Designing a minibinder against a Lysobacter STAS/SEC14 domain

The target is a STAS/SEC14 domain-containing protein from Lysobacter. The site lies mainly in its C-terminal portion, where helices, a strand and loops present both charged and hydrophobic side chains.

Target sequence: MDAPKVPFEVTFQLSGKRLRAEISGVHDTWEVMLSRWMDIADEVRRRRPTQLLVVDRMAGNPMAPGDRQRFIAALIGQGLEGVRIAYVEAHDDRIPLAESVEILARERGYAVRVFGNEAAASVWLTYGEE

Starting binder, 72 residues: LSLLREMVRRYREDPRPGLEDEALREARRLLAELREEAERNPGGSEAARAAQRRRERRVYELLAELEAIAAQ

This is the structural model for those sequences.
């Protein structure tokens, strides 16, 4: 296993068709954020899950509001299309920004929803409609 | 949404299968209603879409509570 290129860690657990990605680290920047999402996309392309559960525990500054479209644009074609994605934001005060990204991503056809706790995300992945 | 919250409260106090079924039916109804509202207002404001997303999240939080109670 190669050392991380940036100061974050992503751990993966596959259970049936659900890939769980847990993100942790202390310094979030644009490059770190993009890098961890590219790592997630790589794993999705390898494992081909139908469900992706992202539990984001990153500390530090989140994506600036002006970067939302850049973020979505960077992920186009990376393998996340057609995967049901639940994103769990550990920091309540960051949920509104995550919701704004969710709205833009859903306009582009992504099956993504934001949650404040993993139990609710898991229920939506199992039983919810898009 | 207040009705679903009350149904979950009742189930927590008396976890009978019929009460769980009632709560599940109400949750499905609410999600369908929220989806219909979104379809009627596809160009709605960002604030309105965010508010609708928050209501959906609350439904799934209540469903997770039902699941946790049922597992006890």
């Amino acid at each position: 296993m190669d050392a991380p290129k940036v100061p974050f860690e992503v751990t993966f657990q596959l259970s049936g068709k659900r890939l769980r990605a847990e993100i942790s680290g202390v310094h979030d920047t644009w490059e770190v954020m993009l890098s961890r999402w590219m790592d997630i996309a790589d794993e999705v392309r390898r494992r081909r899950p139908t469900q992706l559960l992202v539990v984001d525990r990153m500390a530090g500054n989140p994506m600036a509001p002006g970067d939302r479209q850049r973020f979505i644009a960077a992920l186009i074609g990376q393998g996340l299309e057609g995967v049901r994605i639940a994103y769990v934001e550990a920091h309540d005060d960051r949920i509104p920004l995550a919701e704004s990204v969710e709205i833009l991503a859903r306009e582009r056809g992504y099956a993504v929803r934001v949650f404040g706790n993993e139990a609710a995300a898991s229920v939506w992945l199992t039983y919810g409609e898009e | 949404l207040s009705l679903l919250r009350e149904m979950v409260r009742r189930y927590r106090e008396d976890p009978r299968p019929g009460l769980e079924d009632e709560a599940l039916r109400e949750a499905r109804r609410l999600l369908a209603e929220l989806r219909e509202e979104a379809e009627r207002n596809p160009g709605g404001s960002e604030a309105a879409r965010a508010a609708q997303r928050r209501r959906e999240r609350r439904v799934y939080e209540l469903l997770a509570e039902l699941e946790a109670i049922a597992a006890q």

All structures and binding effects described here come from computation, not experiment. The binder meets the target mostly through its third helix, which holds every mutated position except 35. Below, residues numbered 68 and above belong to the target, and lower numbers to the binder. Each variant is built on, and compared with, the baseline: the best design up to that point.

1. Q: What does R57Y + E61L + E67R do to the starting design? A: It underperforms badly in silico, and the baseline stays. No reliable pose emerges. The original R57 forms a salt bridge with target E99 and lies against V114 and F115, while E61 and E67 only graze the target. Tyrosine cannot supply that charge, a plausible cost, though any of the mutations could contribute.

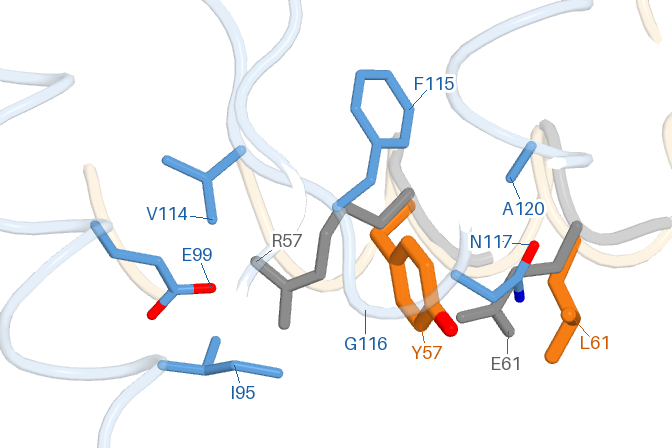
R57Y + E61L laid onto the baseline's pose near target E99, F115 and A120, with old side chains gray, new ones orange and target residues blue. Dashes in these pictures mark polar contacts in a single prediction; the text counts only contacts that most of the models share.

2. Q: How does R35H + E46A + R53Q fare? A: Predicted affinity is about the same, so the baseline stands. Salt bridges to target E129, R68 and E102 disappear. H35, on the second helix, still touches E129, and Q53 hydrogen-bonds to E102 and the E99 backbone. Removing R53's positive charge from beside target R106 and R113 may offset the losses.

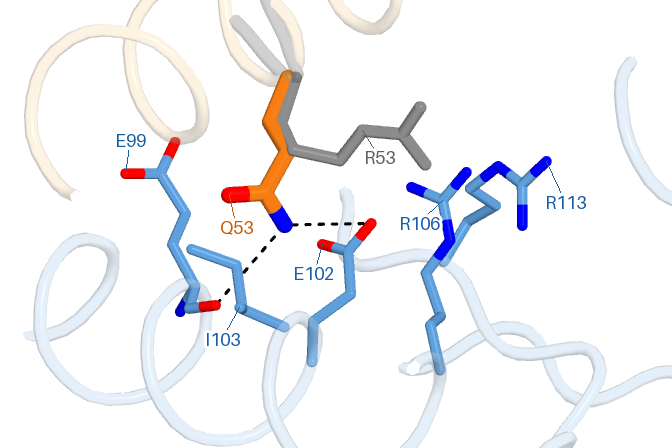
R53Q with target E99, E102, I103, R106 and R113.

3. Q: What follows from R54K + E61R + E67D? A: Predicted affinity is far lower, and the mutations are dropped. R54 pairs with target E99 in the baseline, but the variant has no dependable pose to inspect. Two mutations preserve charge, which casts suspicion on the reversal at 61 without isolating it.

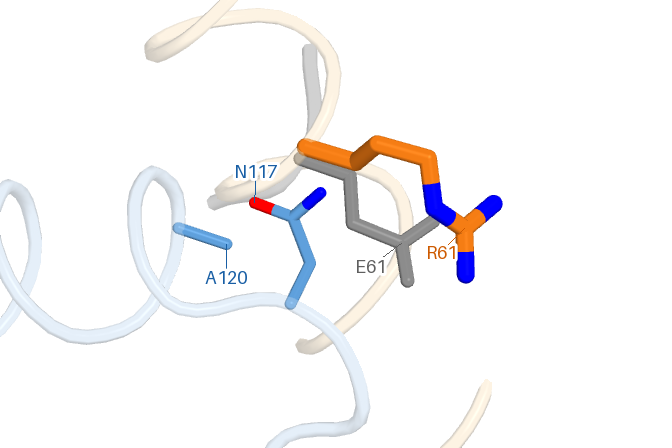
E61R with target N117 and A120.

4. Q: What about E61V alone? A: It underperforms in silico and is discarded. Both glutamate and valine merely brush target N117 and A120, so the contacts do not explain the loss. Evidently a position can matter even when it makes little contact.

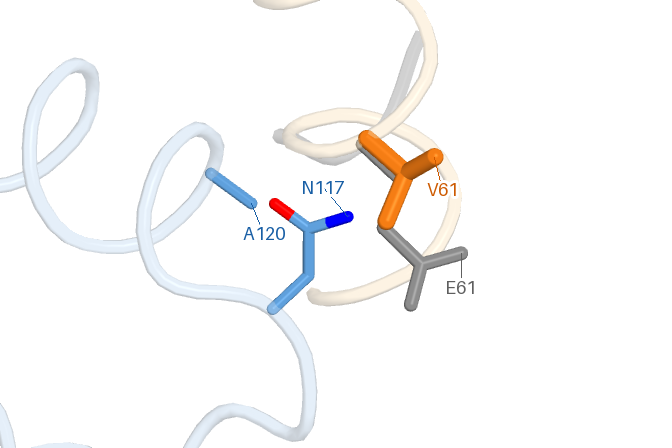
E61V beside target N117 and A120.

5. Q: What is the effect of R53Y + R54Y + R57Y? A: The set is predicted to destabilize the complex severely and is not kept. Its placement on the target is uncertain. The three arginines pair with target E102 or E99, so replacing them all with bulky, neutral rings probably leaves this acidic patch poorly matched.

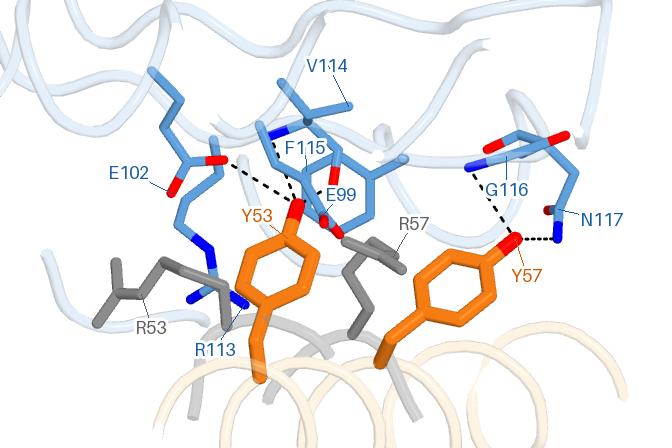
R53Y + R57Y with target E99, E102, R113, V114 and F115.

6. Q: How does A50R compare? A: It outperforms in silico and becomes the baseline. Alanine scarcely reaches target E99 and I103, whereas arginine rests against both and forms a salt bridge with E99. A long side chain with a charged tip seems to suit a spot where an acid adjoins a hydrophobic residue.

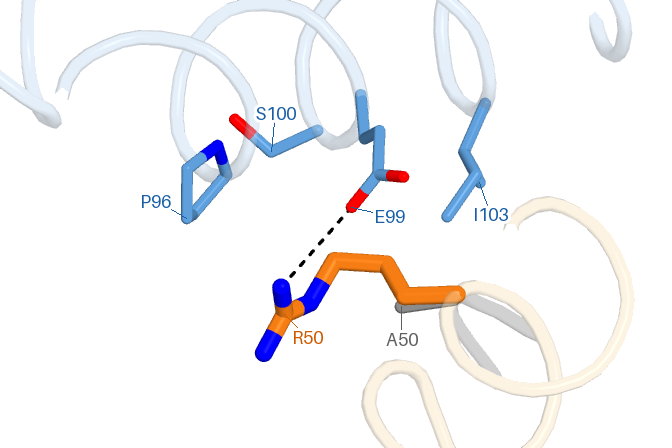
A50R with target P96, E99, S100 and I103.

7. Q: What comes of R49K + E56V + E61H? A: Predicted affinity is lower, so the A50R design remains the baseline. K49 preserves arginine's contact with target I103 and its salt bridge to E107. V56 gives up the salt bridge to R113, while H61 adds a hydrogen bond to the G116 backbone and R57 reaches I95. The lost charge pair or the replacement of E61 could be responsible.

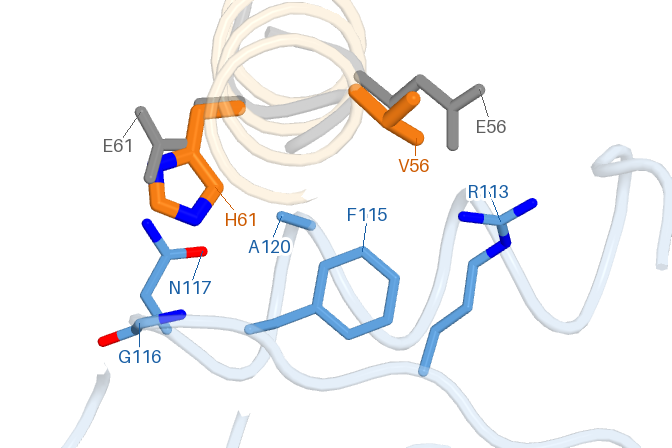
E61H + E56V with target R113, G116, N117 and A120.

8. Q: How does R53V + E67F perform? A: The pair is predicted to stabilize the complex and is carried forward. V53 sits against target E102 and I103, giving up a salt bridge but removing positive charge near R106 and R113. F67 covers V123 and Y127, a hydrophobic surface that glutamate hardly reaches. Elsewhere, binder L24 meets Y127, E46 hydrogen-bonds to S100, and E56 pairs with R106. Either mutation, or both, may provide the gain.

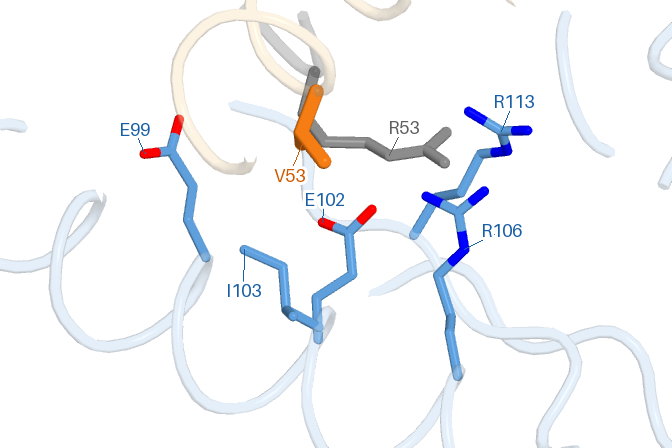
R53V among target E99, E102, I103, R106 and R113.

9. Q: What happens with R50N + E61L + A64I? A: The variant underperforms by a wide margin in silico and is set aside. No convincing pose is found. Asparagine lacks R50's reach across target E99 and I103, and isoleucine may crowd A119 and A120, where A64 fits closely. E61 is also replaced, so the cause is unresolved.

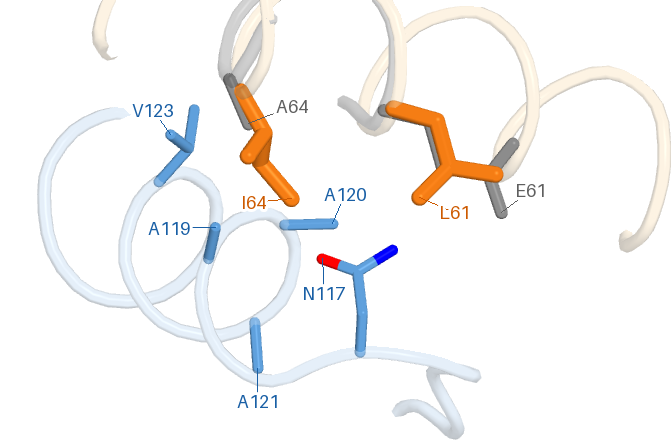
A64I + E61L laid onto the baseline's pose near target N117, A119, A120 and V123.

10. Q: What does V53K + Y60W + A64F bring? A: Predicted affinity is much lower, leaving the baseline in place. The model cannot settle on a pose. Baseline Y60 nestles against target F115, V123, W124 and G128, and larger rings at 60 and 64 may not fit. K53 also returns positive charge to the neighborhood of R106 and R113.

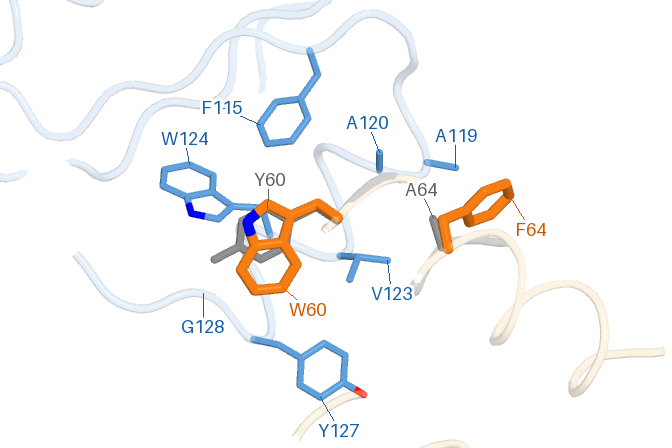
Y60W + A64F with target F115, A119, A120, V123 and W124.

11. Q: How does E46I + Y60G + E61D turn out? A: It is predicted to destabilize the complex greatly and is abandoned. There is no trustworthy pose. Isoleucine cannot reproduce E46's polar links to target R68 and S100, and aspartate shortens the side chain at 61. Glycine at 60 is a likely liability, since it removes the aromatic ring and tends to weaken helices.

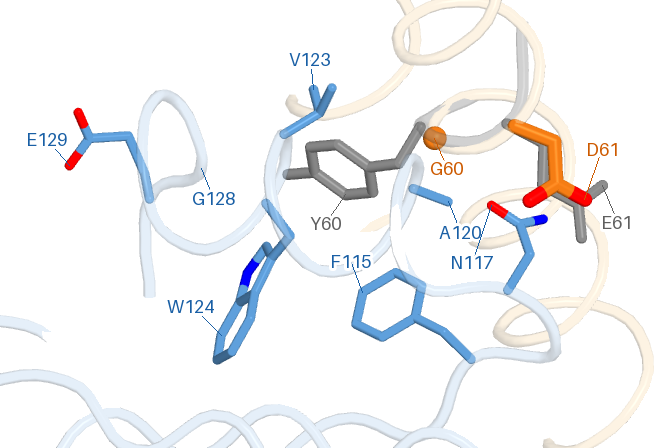
Y60G + E61D laid onto the baseline's pose near target F115, A120, V123 and W124.

12. Q: What results from E46F + R49K + E56V? A: Predicted affinity is higher, and all three mutations enter the baseline. F46 trades polar links to target R68 and S100 for packing against S100 and I103. K49 keeps the E107 salt bridge, V56 leans on R113 in place of salt bridges to R106 and R113, and binder R35 touches E130. R49K and E56V also appear in variant 7, which suggests that F46 helps here or H61 hurts there, although the baselines differ.

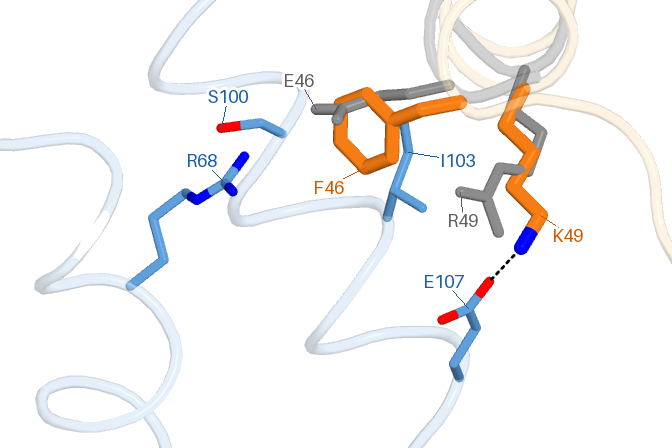
E46F + R49K with target R68, S100, I103 and E107.

13. Q: Where does R35K + R54S + R58I lead? A: It outperforms in silico and takes over as baseline. K35 pairs with target E129, where arginine pairs with E130. Position 54 only skims E99 before and after, and 58 has no lasting contact. Elsewhere, R57 gains I95 and E61 hydrogen-bonds to the G116 backbone, while L24 loses Y127 and L63 loses its packing on V123. The benefit may be indirect, as these contacts offer no clear explanation.

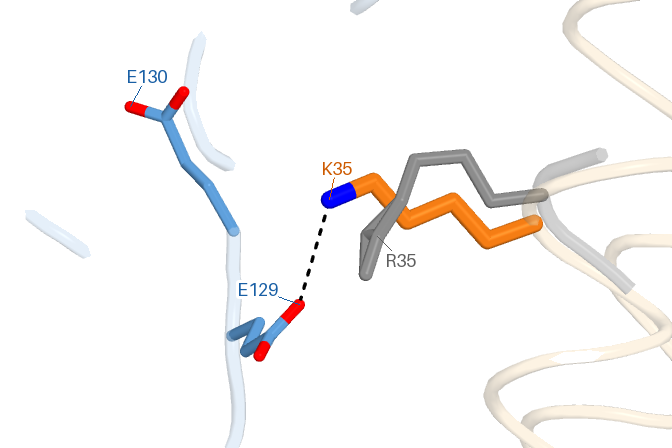
R35K with target E129 and E130.

14. Q: What does R50Y do by itself? A: Predicted affinity is essentially unchanged, and R50 stays. Tyrosine covers the same target residues, P96, E99 and I103, with a hydrogen bond to E99 replacing the salt bridge. Binder R57 also packs against E99. Reach and a polar tip therefore seem to matter more at 50 than charge itself.

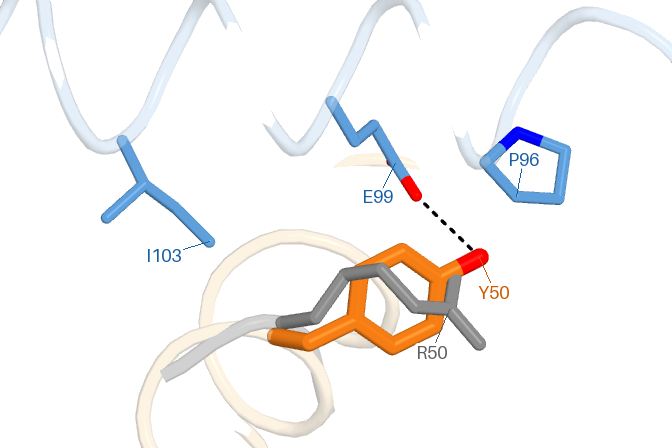
R50Y with target P96, E99 and I103.

15. Q: How does K35R + R57K + Y60A measure up? A: It falls far short of the baseline in silico and is not adopted. K57 keeps the E99 salt bridge but loses target I95, V114 and F115. A60 touches F115 and A120 but misses V123, W124 and G128, and R35 loses the E129 pairing. Binder R50 and E61 also shed contacts, though L24 and L63 regain theirs. Reduced packing at 57 and 60 is a likely cause.

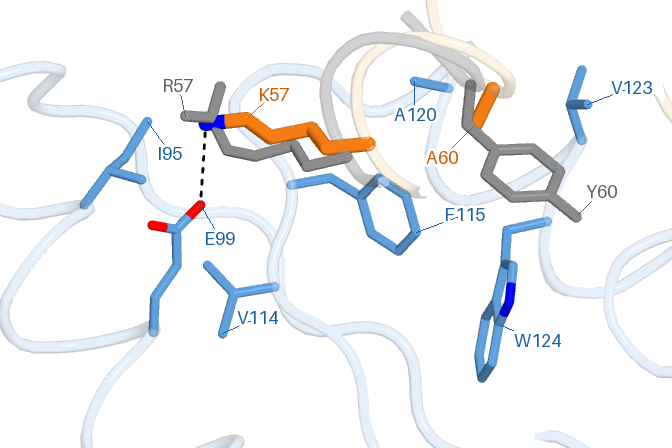
Y60A + R57K with target I95, E99, F115, V123 and W124.

16. Q: What is the outcome of F46M? A: It performs on a par with the baseline in silico, so F46 is retained. Both side chains lie against target S100, I103 and L104. This patch appears to accept a sizable hydrophobic group whether or not it is aromatic.

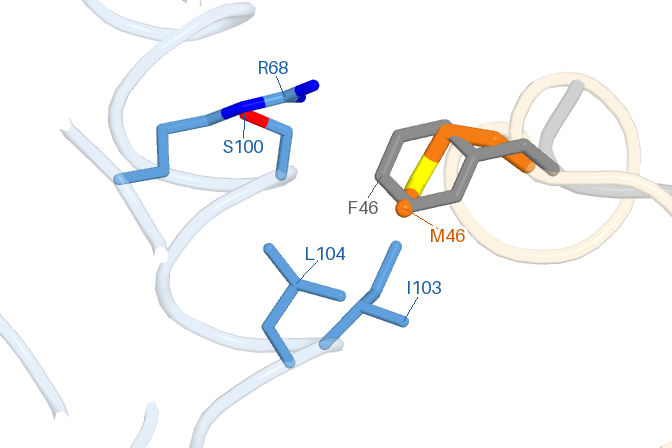
F46M with target R68, S100, I103 and L104.

17. Q: What about K49I + V53Y + Y60M? A: Predicted affinity is sharply lower, and the baseline holds. I49 still touches target I103 but cannot form the E107 salt bridge. Y53 adds a hydrogen bond to R106 while losing contact with E99. M60 keeps F115, V123 and W124 but not G128. The lost charge pair and ring may both matter, but their effects cannot be separated.

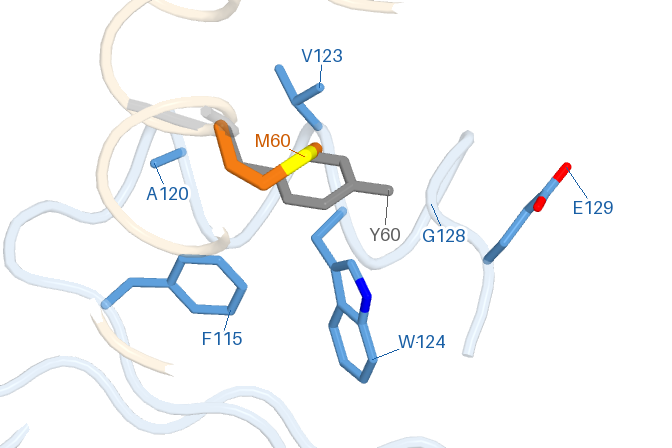
Y60M with target F115, V123, W124 and G128.

18. Q: How does R57H + Y60D + E61K fare? A: It is predicted to destabilize the complex strongly and is passed over. No credible pose remains. Histidine lacks R57's reach and dependable charge for target E99, aspartate would put a charge against hydrophobic F115 and W124, and lysine reverses the charge at 61. Each could plausibly contribute.

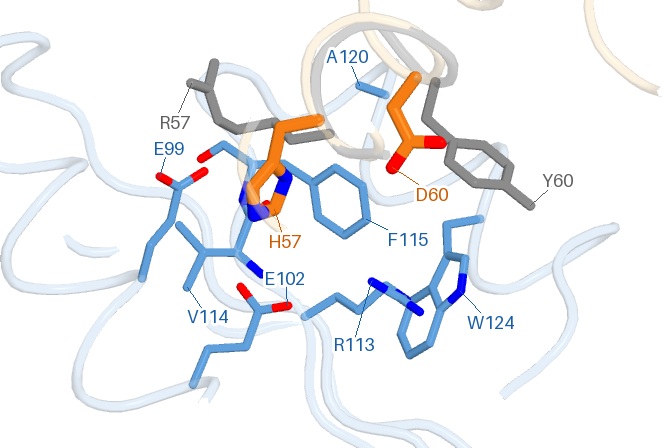
Y60D + R57H laid onto the baseline's pose near target E99, V114, F115 and W124.

19. Q: What does R57N + Y60H + L63I do? A: It underperforms heavily in silico, and the baseline is unchanged. The binder's position is again uncertain. L63 has only glancing contact with target V123, so suspicion falls mainly on the shorter, neutral N57 and the smaller, more polar H60, which replace residues that span the hydrophobic surface around F115.

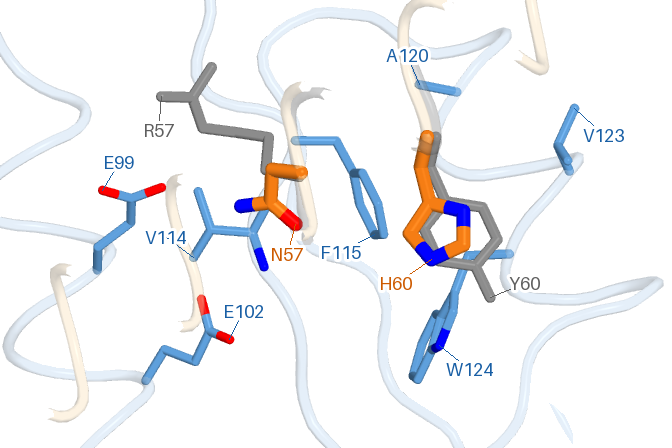
Y60H + R57N laid onto the baseline's pose near target E99, F115, V123 and W124.

The best design overall is variant 13, which carries R35K + E46F + R49K + A50R + R53V + R54S + E56V + R58I + E67F. It far outperforms the starting binder in silico, and its interface is predicted with confidence.

Final sequence: LSLLREMVRRYREDPRPGLEDEALREARRLLAELKEEAERNPGGSFAAKRAQVSRVRIVYELLAELFAIAAQ

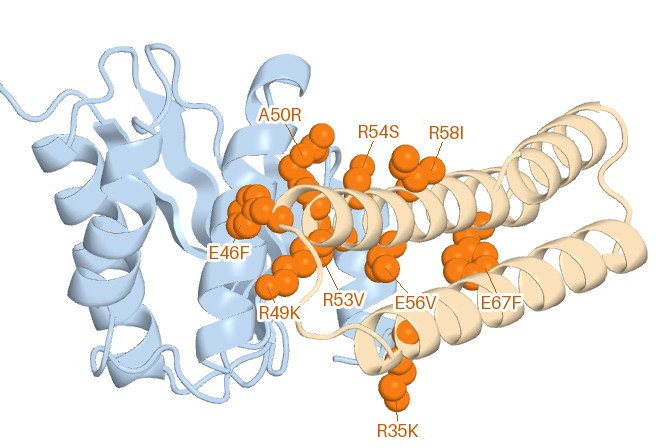
The final complex, with the target pale blue, the binder pale orange and side chains that differ from the start as orange spheres.

The predictions favor a helix that covers two hydrophobic regions of this target and reaches the acids alongside. Around target I103, they favor phenylalanine or methionine at binder position 46 and a long, polar-tipped residue at 50, either arginine or tyrosine. Valine at 53 and 56 and a positive residue at 49, facing E107, belong to the best combination, though none is tested alone. Several starting salt bridges appear dispensable.

Around target F115, V123 and W124, the predictions favor keeping binder R57, which combines packing with a salt bridge to E99, and Y60. Glutamate at 61 and a small residue at 64 sit against A120, F67 extends the coverage to Y127, and K35 pairs with E129.

The changes to avoid are replacing R57 or Y60, enlarging A64 and substituting E61. Every variant that does so has lower predicted affinity, although among these only E61V is tested in isolation.